Designing a nanobody against an ABM domain-containing protein

The target, an ABM domain-containing protein from Ilyonectria: MGIELPPIPEGEFIIIGTVYAKPEYLEEIKHLMRRSLQLAESEPGVLDLVVSYHPDEPTTFYAYERYTGREAYEKHTASKEFLEFSNCDFFARPPFIKVTQKI

The starting nanobody: QVQLQESGGGLVQPGGSLRLSCAASGDTSNIIFVGWYRQSPGKQRELVATIASDGYRIHVYSVKGRFTISRENAKNAWYLQMNSLKPEDTGVYYCHAPFIGRPPSWGQGTQVTVSS

Computed backbone of the complex, before any changes:
Amino acid sequence: MGIELPPIPEGEFIIIGTVYAKPEYLEEIKHLMRRSLQLAESEPGVLDLVVSYHPDEPTTFYAYERYTGREAYEKHTASKEFLEFSNCDFFARPPFIKVTQKI
Amino acid sequence: QVQLQESGGGLVQPGGSLRLSCAASGDTSNIIFVGWYRQSPGKQRELVATIASDGYRIHVYSVKGRFTISRENAKNAWYLQMNSLKPEDTGVYYCHAPFIGRPPSWGQGTQVTVSS
Repeated sequence: MGIELPPIPEGEFIIIGTVYAKPEYLEEIKHLMRRSLQLAESEPGVLDLVVSYHPDEPTTFYAYERYTGREAYEKHTASKEFLEFSNCDFFARPPFIKVTQKI
Repeated sequence: QVQLQESGGGLVQPGGSLRLSCAASGDTSNIIFVGWYRQSPGKQRELVATIASDGYRIHVYSVKGRFTISRENAKNAWYLQMNSLKPEDTGVYYCHAPFIGRPPSWGQGTQVTVSS
């Protein structure tokens, strides 16, 4: 099950996302997400990448991702780290993704 | 296709040690994780420890400091060193590689029994 993405606007944009983990692979999917977070620290086009969760809902993760533009997003999502995450079989259901713009 | 074979289980006294081995046959190039999971009587299978292809090790809290997962790259083998064993560690231990885009498959496992 891969992640399908909506159309991307021109210029800076924000992705608001939700990741639903299979409980039996929770630690594995968390590691894959951490690898993508670590990669983003070296990508100047990734302005923010934060993943958080509520302790009472430990298999649901919320992502805030801010990119300088389409090129930055395409570079991040073509990475080995992202592809291993996006193509893994650890999702309980498809991720929810909303592309937004800063007001 | 990859096949994983567990070995090394047995009967030990509390405080004892065991080393479990997992040998892979077939093409291991697409393995991202290999982990040890255990199933105690009356309970569901749970993660014990897993190691990612980048070398990062994850141990669940209940075994931290007592168990160590490792990989020997030259042998396509993974190990679980289990020290300071407790009766609560009793169960069937499985070596498992959750593959991207594959349903999980499980072997027969290896029995670990910790009893005085």

The site spans the target's Tyr25 to Arg35 and Glu84 to Phe90, each stretch part helix and part loop. The binder meets the first with its three binding loops (CDR1 to CDR3) and framework residues Tyr37 and Leu47, and the second with CDR1 and CDR3. Numbering runs sequentially along each chain, without an antibody scheme.

All structures and binding effects here are computed, not measured, and may be mistaken. Each trial modifies the incumbent, the best design so far, and is compared with it.

1. What does phenylalanine in place of Ser53 do in CDR2? The variant is predicted to bind much more weakly. The serine has no steady contact with the target, yet with phenylalanine the binder cannot be placed reliably. There may be too little room for a ring.

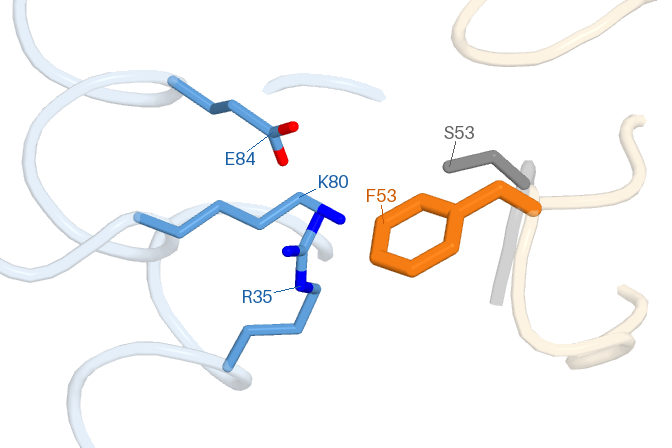
Phenylalanine (orange) in place of Ser53 (gray), overlaid on the incumbent's pose, with target Arg35, Lys80 and Glu84 in blue. Dashes in these pictures mark polar contacts in a single prediction; the text follows the consensus of the predictions, so the two can differ.

2. How does proline in place of Phe33 fare in CDR1? The calculation disfavors it. Phe33 lies against the target's Glu28, His31, Leu32 and Phe90, whereas the variant has no dependable binding geometry. Proline probably cannot cover this partly hydrophobic patch, and may also distort the backbone.

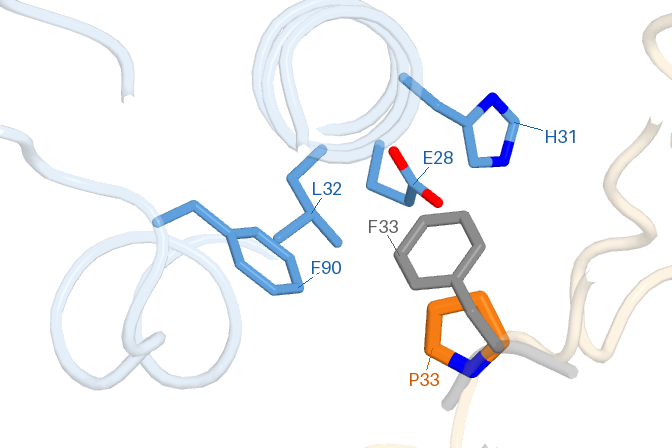
Proline in place of Phe33, overlaid on the incumbent's pose, with target Glu28, His31, Leu32 and Phe90.

3. What about phenylalanine in place of Tyr56 in CDR2? This is predicted to diminish binding sharply. Tyr56 rests against target His31, and although the ring remains, the binder's placement becomes uncertain. The hydroxyl seems to matter, but the contacts do not show why.

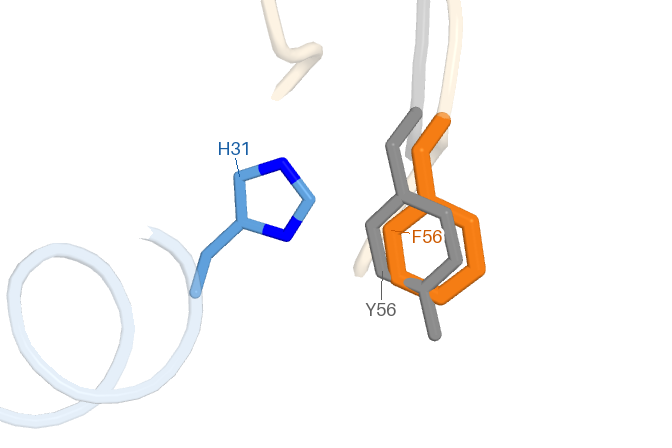
Phenylalanine in place of Tyr56, overlaid on the incumbent's pose, with target His31.

4. What follows from tyrosine in place of Asp54 in CDR2? It is strongly disfavored by the calculation. Asp54 hydrogen-bonds to target His31 and forms a salt bridge with target Arg35, while the variant yields no trustworthy complex. A bulky, neutral ring cannot replace that charge pairing, which may explain the loss.

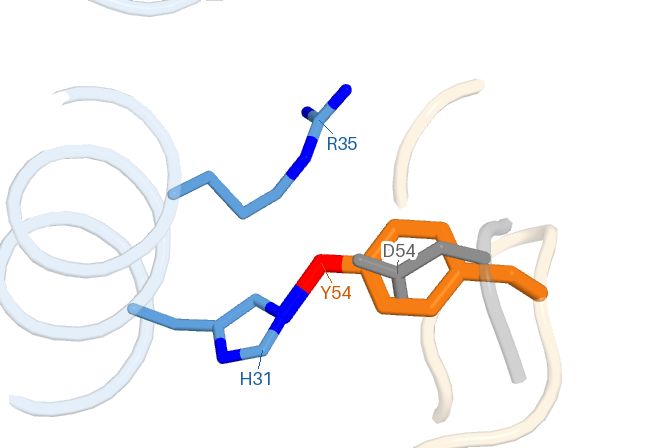
Tyrosine in place of Asp54, with target His31 and Arg35.

5. How does CDR3 take leucine in place of Pro98 and phenylalanine in place of Ile100? This design is predicted to bind much more tightly and becomes the incumbent. Leu98 keeps proline's contact with target Tyr25 and Phe90 and adds Glu28. Ile100 lay against target Asn87 and Cys88, while Phe100 covers Leu83, Glu84 and Asn87. Elsewhere, binder Ile32 gains target Cys88, binder Tyr37 meets target Glu24 and hydrogen-bonds to its backbone, and binder Phe33 loses target Phe90. The larger hydrophobic side chains plausibly fill the interface better, though this trial cannot divide the credit.

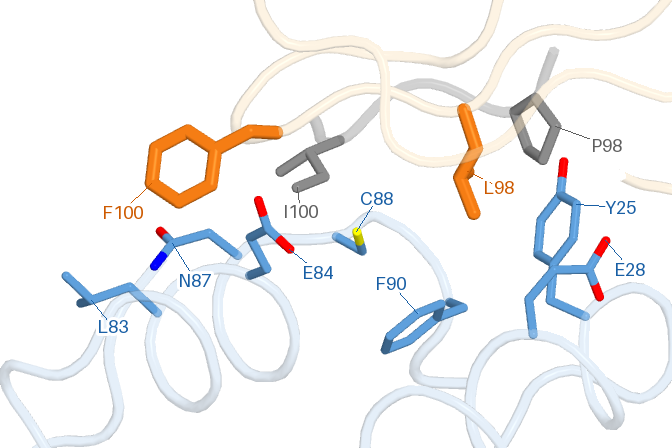
Leucine in place of Pro98 and phenylalanine in place of Ile100, with target Tyr25, Glu28, Leu83, Glu84, Asn87, Cys88 and Phe90.

6. What comes of phenylalanine in place of Tyr56, together with alanine in place of Gly101 in CDR3? The pair is predicted to diminish binding greatly. Tyr56 contacts target His31 and Gly101 makes a backbone-to-backbone hydrogen bond with target Asn87, but the variant's interface is unresolved. Given trial 3, the change at 56 could suffice, leaving alanine's effect unknown.

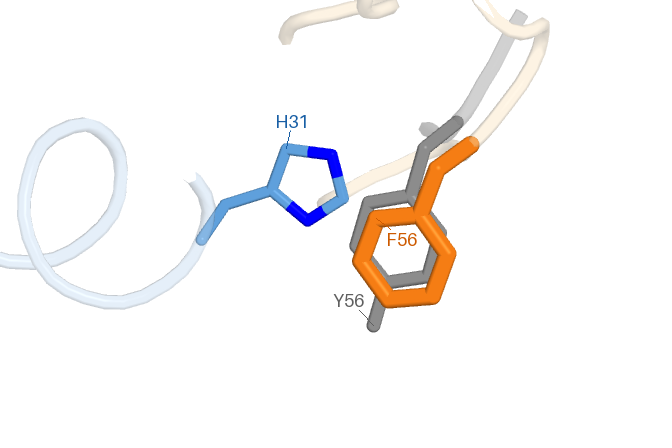
Phenylalanine in place of Tyr56, with target His31.

7. How does phenylalanine in place of Ser53 fare on this incumbent? The variant is again predicted to bind far more weakly. Serine still lacks a steady partner, and the ring again leaves the docking uncertain. The revised CDR3 apparently does not compensate.

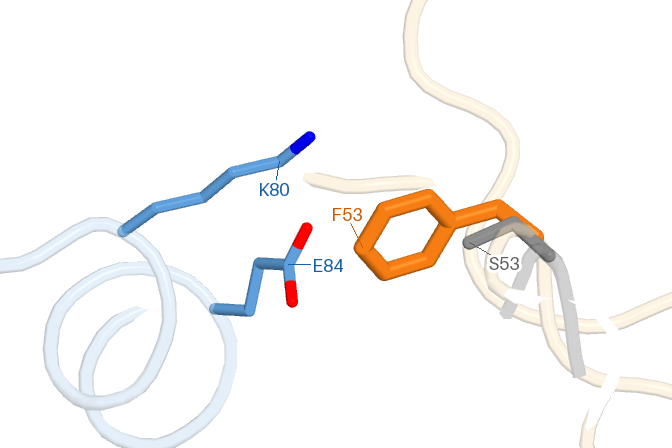
Phenylalanine in place of Ser53, with target Lys80 and Glu84.

8. What happens in CDR3 with asparagine in place of Gly101 and lysine in place of Arg102? The calculation disfavors the pair. Asn101 retains the backbone hydrogen bond to target Asn87, while Lys102 loses arginine's glancing contact with target Asp89. That loss or reduced loop flexibility could be responsible.

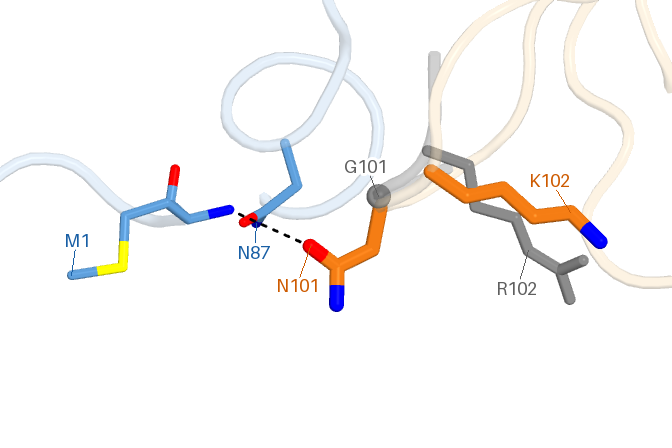
Asparagine in place of Gly101 and lysine in place of Arg102, with target Met1 and Asn87.

9. What about leucine in place of Ile58 in CDR2 and methionine in place of Phe99 in CDR3? Binding is predicted to be much weaker. Position 58 still lies against target Glu27, and position 99 still grazes target Asn87 and Cys88. Binder Tyr37 loses its packing against target Glu24, but the contacts hardly explain so large a drop.

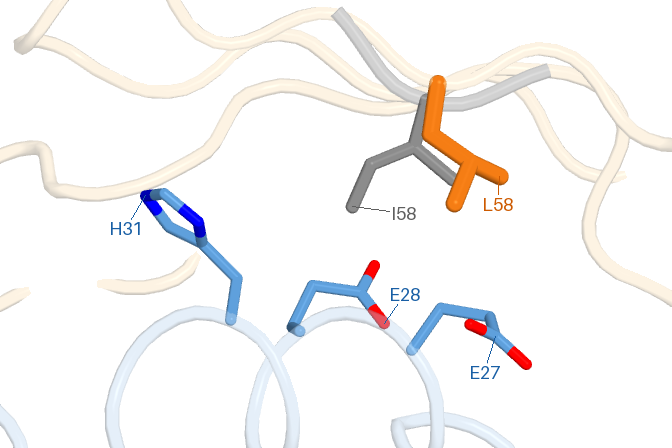
Leucine in place of Ile58, with target Glu27, Glu28 and His31.

10. What does tryptophan in place of Ala52 do in CDR2? It is heavily disfavored by the calculation. Alanine just brushes target His31, and with tryptophan no reliable arrangement emerges. The large ring probably crowds the target helix.

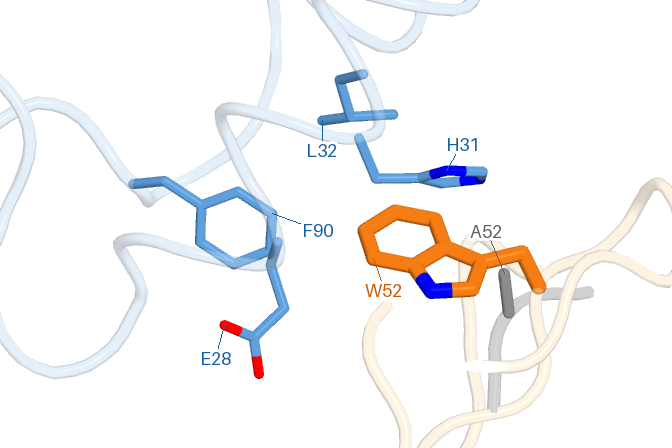
Tryptophan in place of Ala52, with target Glu28, His31, Leu32 and Phe90.

11. How does serine in place of Phe33 compare with the incumbent? It is predicted to diminish binding severely. The ring covers target Glu28, His31 and Leu32, and without it the binder's position is in doubt. As with proline, losing a broad nonpolar face is a likely cause.

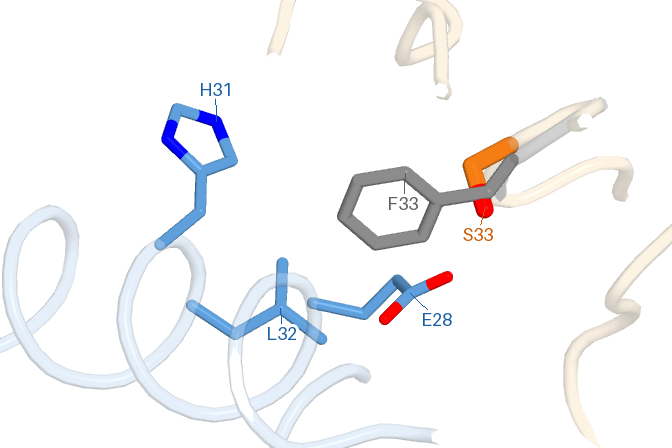
Serine in place of Phe33, overlaid on the incumbent's pose, with target Glu28, His31 and Leu32.

12. What if CDR2 carries asparagine in place of Thr50 and serine in place of Asp54? The design is predicted to bind much more weakly. Thr50 sits against target Glu28 and Asp54 engages target His31 and Arg35, while the variant's contacts cannot be assigned. Losing the salt bridge is a plausible cause, though neither substitution is isolated.

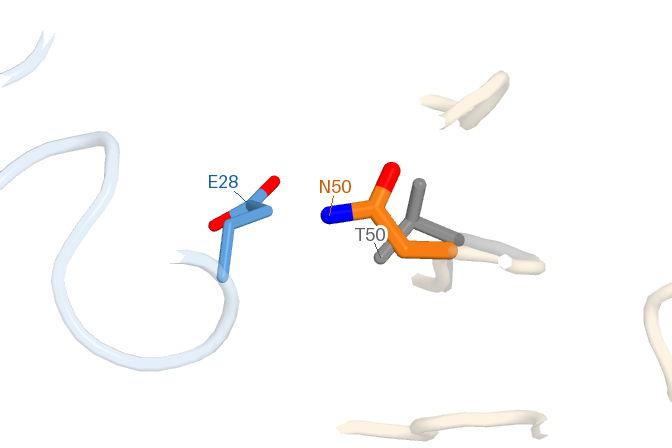
Asparagine in place of Thr50, overlaid on the incumbent's pose, with target Glu28.

13. What is the effect of isoleucine in place of Ala52? The calculation strongly disfavors it. Alanine's light touch on target His31 gives way to an ill-defined complex. Together with tryptophan, this suggests that even moderate bulk fits poorly here.

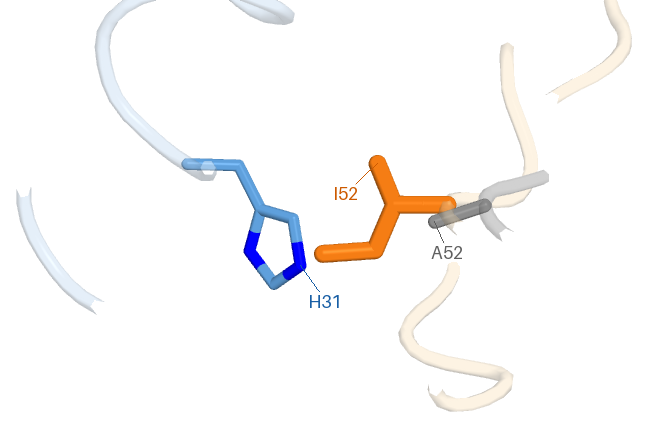
Isoleucine in place of Ala52, overlaid on the incumbent's pose, with target His31.

14. How does leucine in place of Pro104 fare in CDR3? The variant is predicted to bind far more weakly. Proline lies against target Asp89, whereas leucine meets target Tyr25. Binder Phe33 regains target Phe90, but binder Gly101 loses its hydrogen bond to target Asn87. Binder Tyr37 and Leu98 also lose their packing against target Glu24 and Glu28, respectively. Proline's rigidity may hold the loop in register.

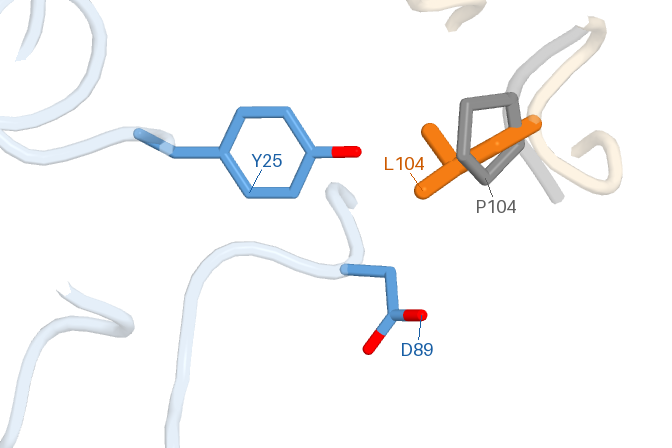
Leucine in place of Pro104, with target Tyr25 and Asp89.

15. What about threonine in place of Phe100? It is predicted to diminish binding. Where the ring presses against target Leu83, Glu84 and Asn87, threonine only skims Glu84, Asn87 and Cys88. Binder Ile32 gains target Phe90, and binder Pro104 loses target Asp89. This single substitution suggests that the ring's broad coverage contributes in its own right.

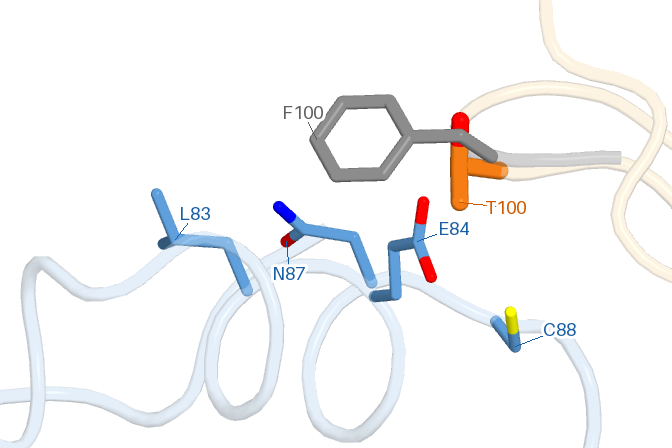
Threonine in place of Phe100, with target Leu83, Glu84, Asn87 and Cys88.

16. What does valine in place of Asp54 do? It is sharply disfavored by the calculation. Valine's side chain can neither hydrogen-bond to target His31 nor pair with target Arg35, and no convincing fit emerges. Every replacement tried here removes the negative charge, pointing to a need for the carboxylate.

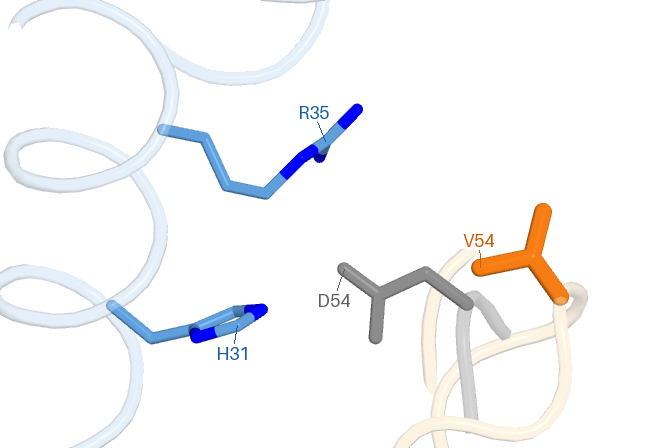
Valine in place of Asp54, with target His31 and Arg35.

17. What results from asparagine in place of Thr50 and glutamine in place of Phe99? The pair is predicted to diminish binding greatly. Thr50 contacts target Glu28 and Phe99 lightly touches target Asn87 and Cys88, but the variant cannot be positioned with confidence. Both amides sacrifice nonpolar surface, and either could be responsible.

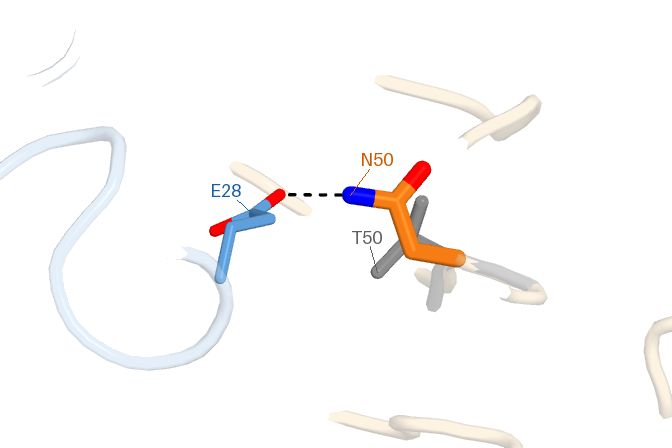
Asparagine in place of Thr50, with target Glu28.

18. How about aspartate in place of Tyr56, with phenylalanine in place of His96 in CDR3? This design is predicted to bind much more weakly. Tyr56 leans on target His31, and His96 both touches and hydrogen-bonds to target Tyr25. The variant's binding mode is unclear. The lost ring at 56, the lost hydrogen bond at 96 or added negative charge near an acidic helix could each contribute.

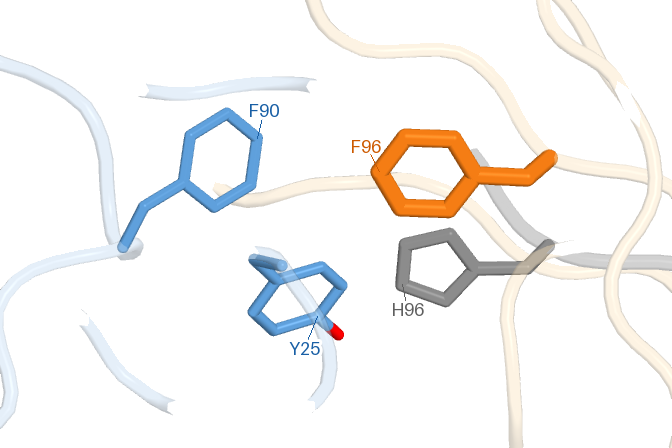
Phenylalanine in place of His96, with target Tyr25 and Phe90.

19. What does methionine in place of Val34 do in CDR1? It is predicted to boost binding, and the variant becomes the incumbent. Neither residue steadily touches the target, so the contacts do not explain the gain. Methionine might adjust the nanobody's internal packing beside its own Phe33.

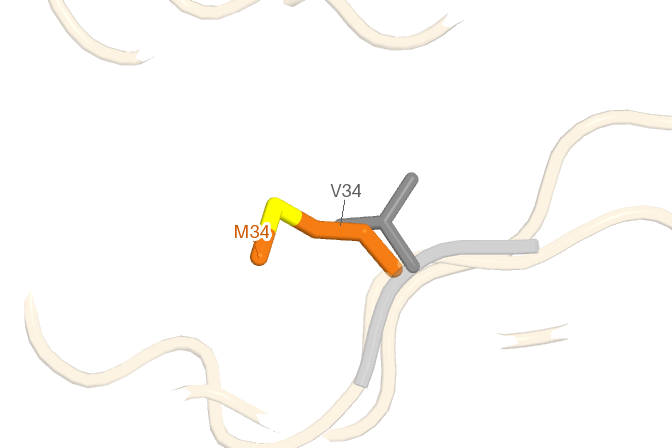
Methionine in place of Val34, with no target residue near enough to draw.

The best design overall carries methionine in place of Val34, leucine in place of Pro98 and phenylalanine in place of Ile100. It is predicted to bind much more tightly than the start, with a confidently modelled interface.

Its sequence: QVQLQESGGGLVQPGGSLRLSCAASGDTSNIIFMGWYRQSPGKQRELVATIASDGYRIHVYSVKGRFTISRENAKNAWYLQMNSLKPEDTGVYYCHALFFGRPPSWGQGTQVTVSS

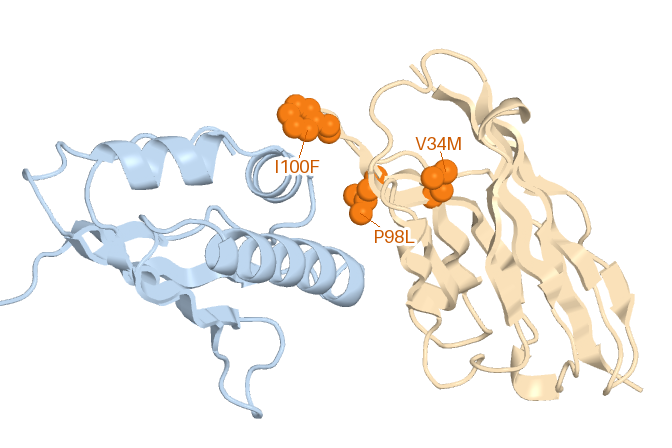
The final complex, with the target pale blue, the binder pale orange and the Met34, Leu98 and Phe100 side chains as orange spheres.

Against this target, the predictions favor broad hydrophobic side chains supported by specific polar contacts. In CDR3, that means leucine at 98 against target Tyr25 and Glu28, and an aromatic ring at 100 over target Leu83, Glu84 and Asn87. In CDR1, they favor Phe33 against target Glu28, His31 and Leu32, with methionine at 34. In CDR2, they favor Asp54 for target His31 and Arg35, and Tyr56, hydroxyl included, beside that histidine.

The favored design also keeps hydrogen bonds from binder Tyr37 to target Glu24 and Glu28, binder His96 to target Tyr25, and binder Gly101 to target Asn87, though none of these positions is tested alone. The predictions argue against bulk at binder positions 52 and 53, neutral residues at 54, small side chains at 33 or 100, and giving up the proline at 104.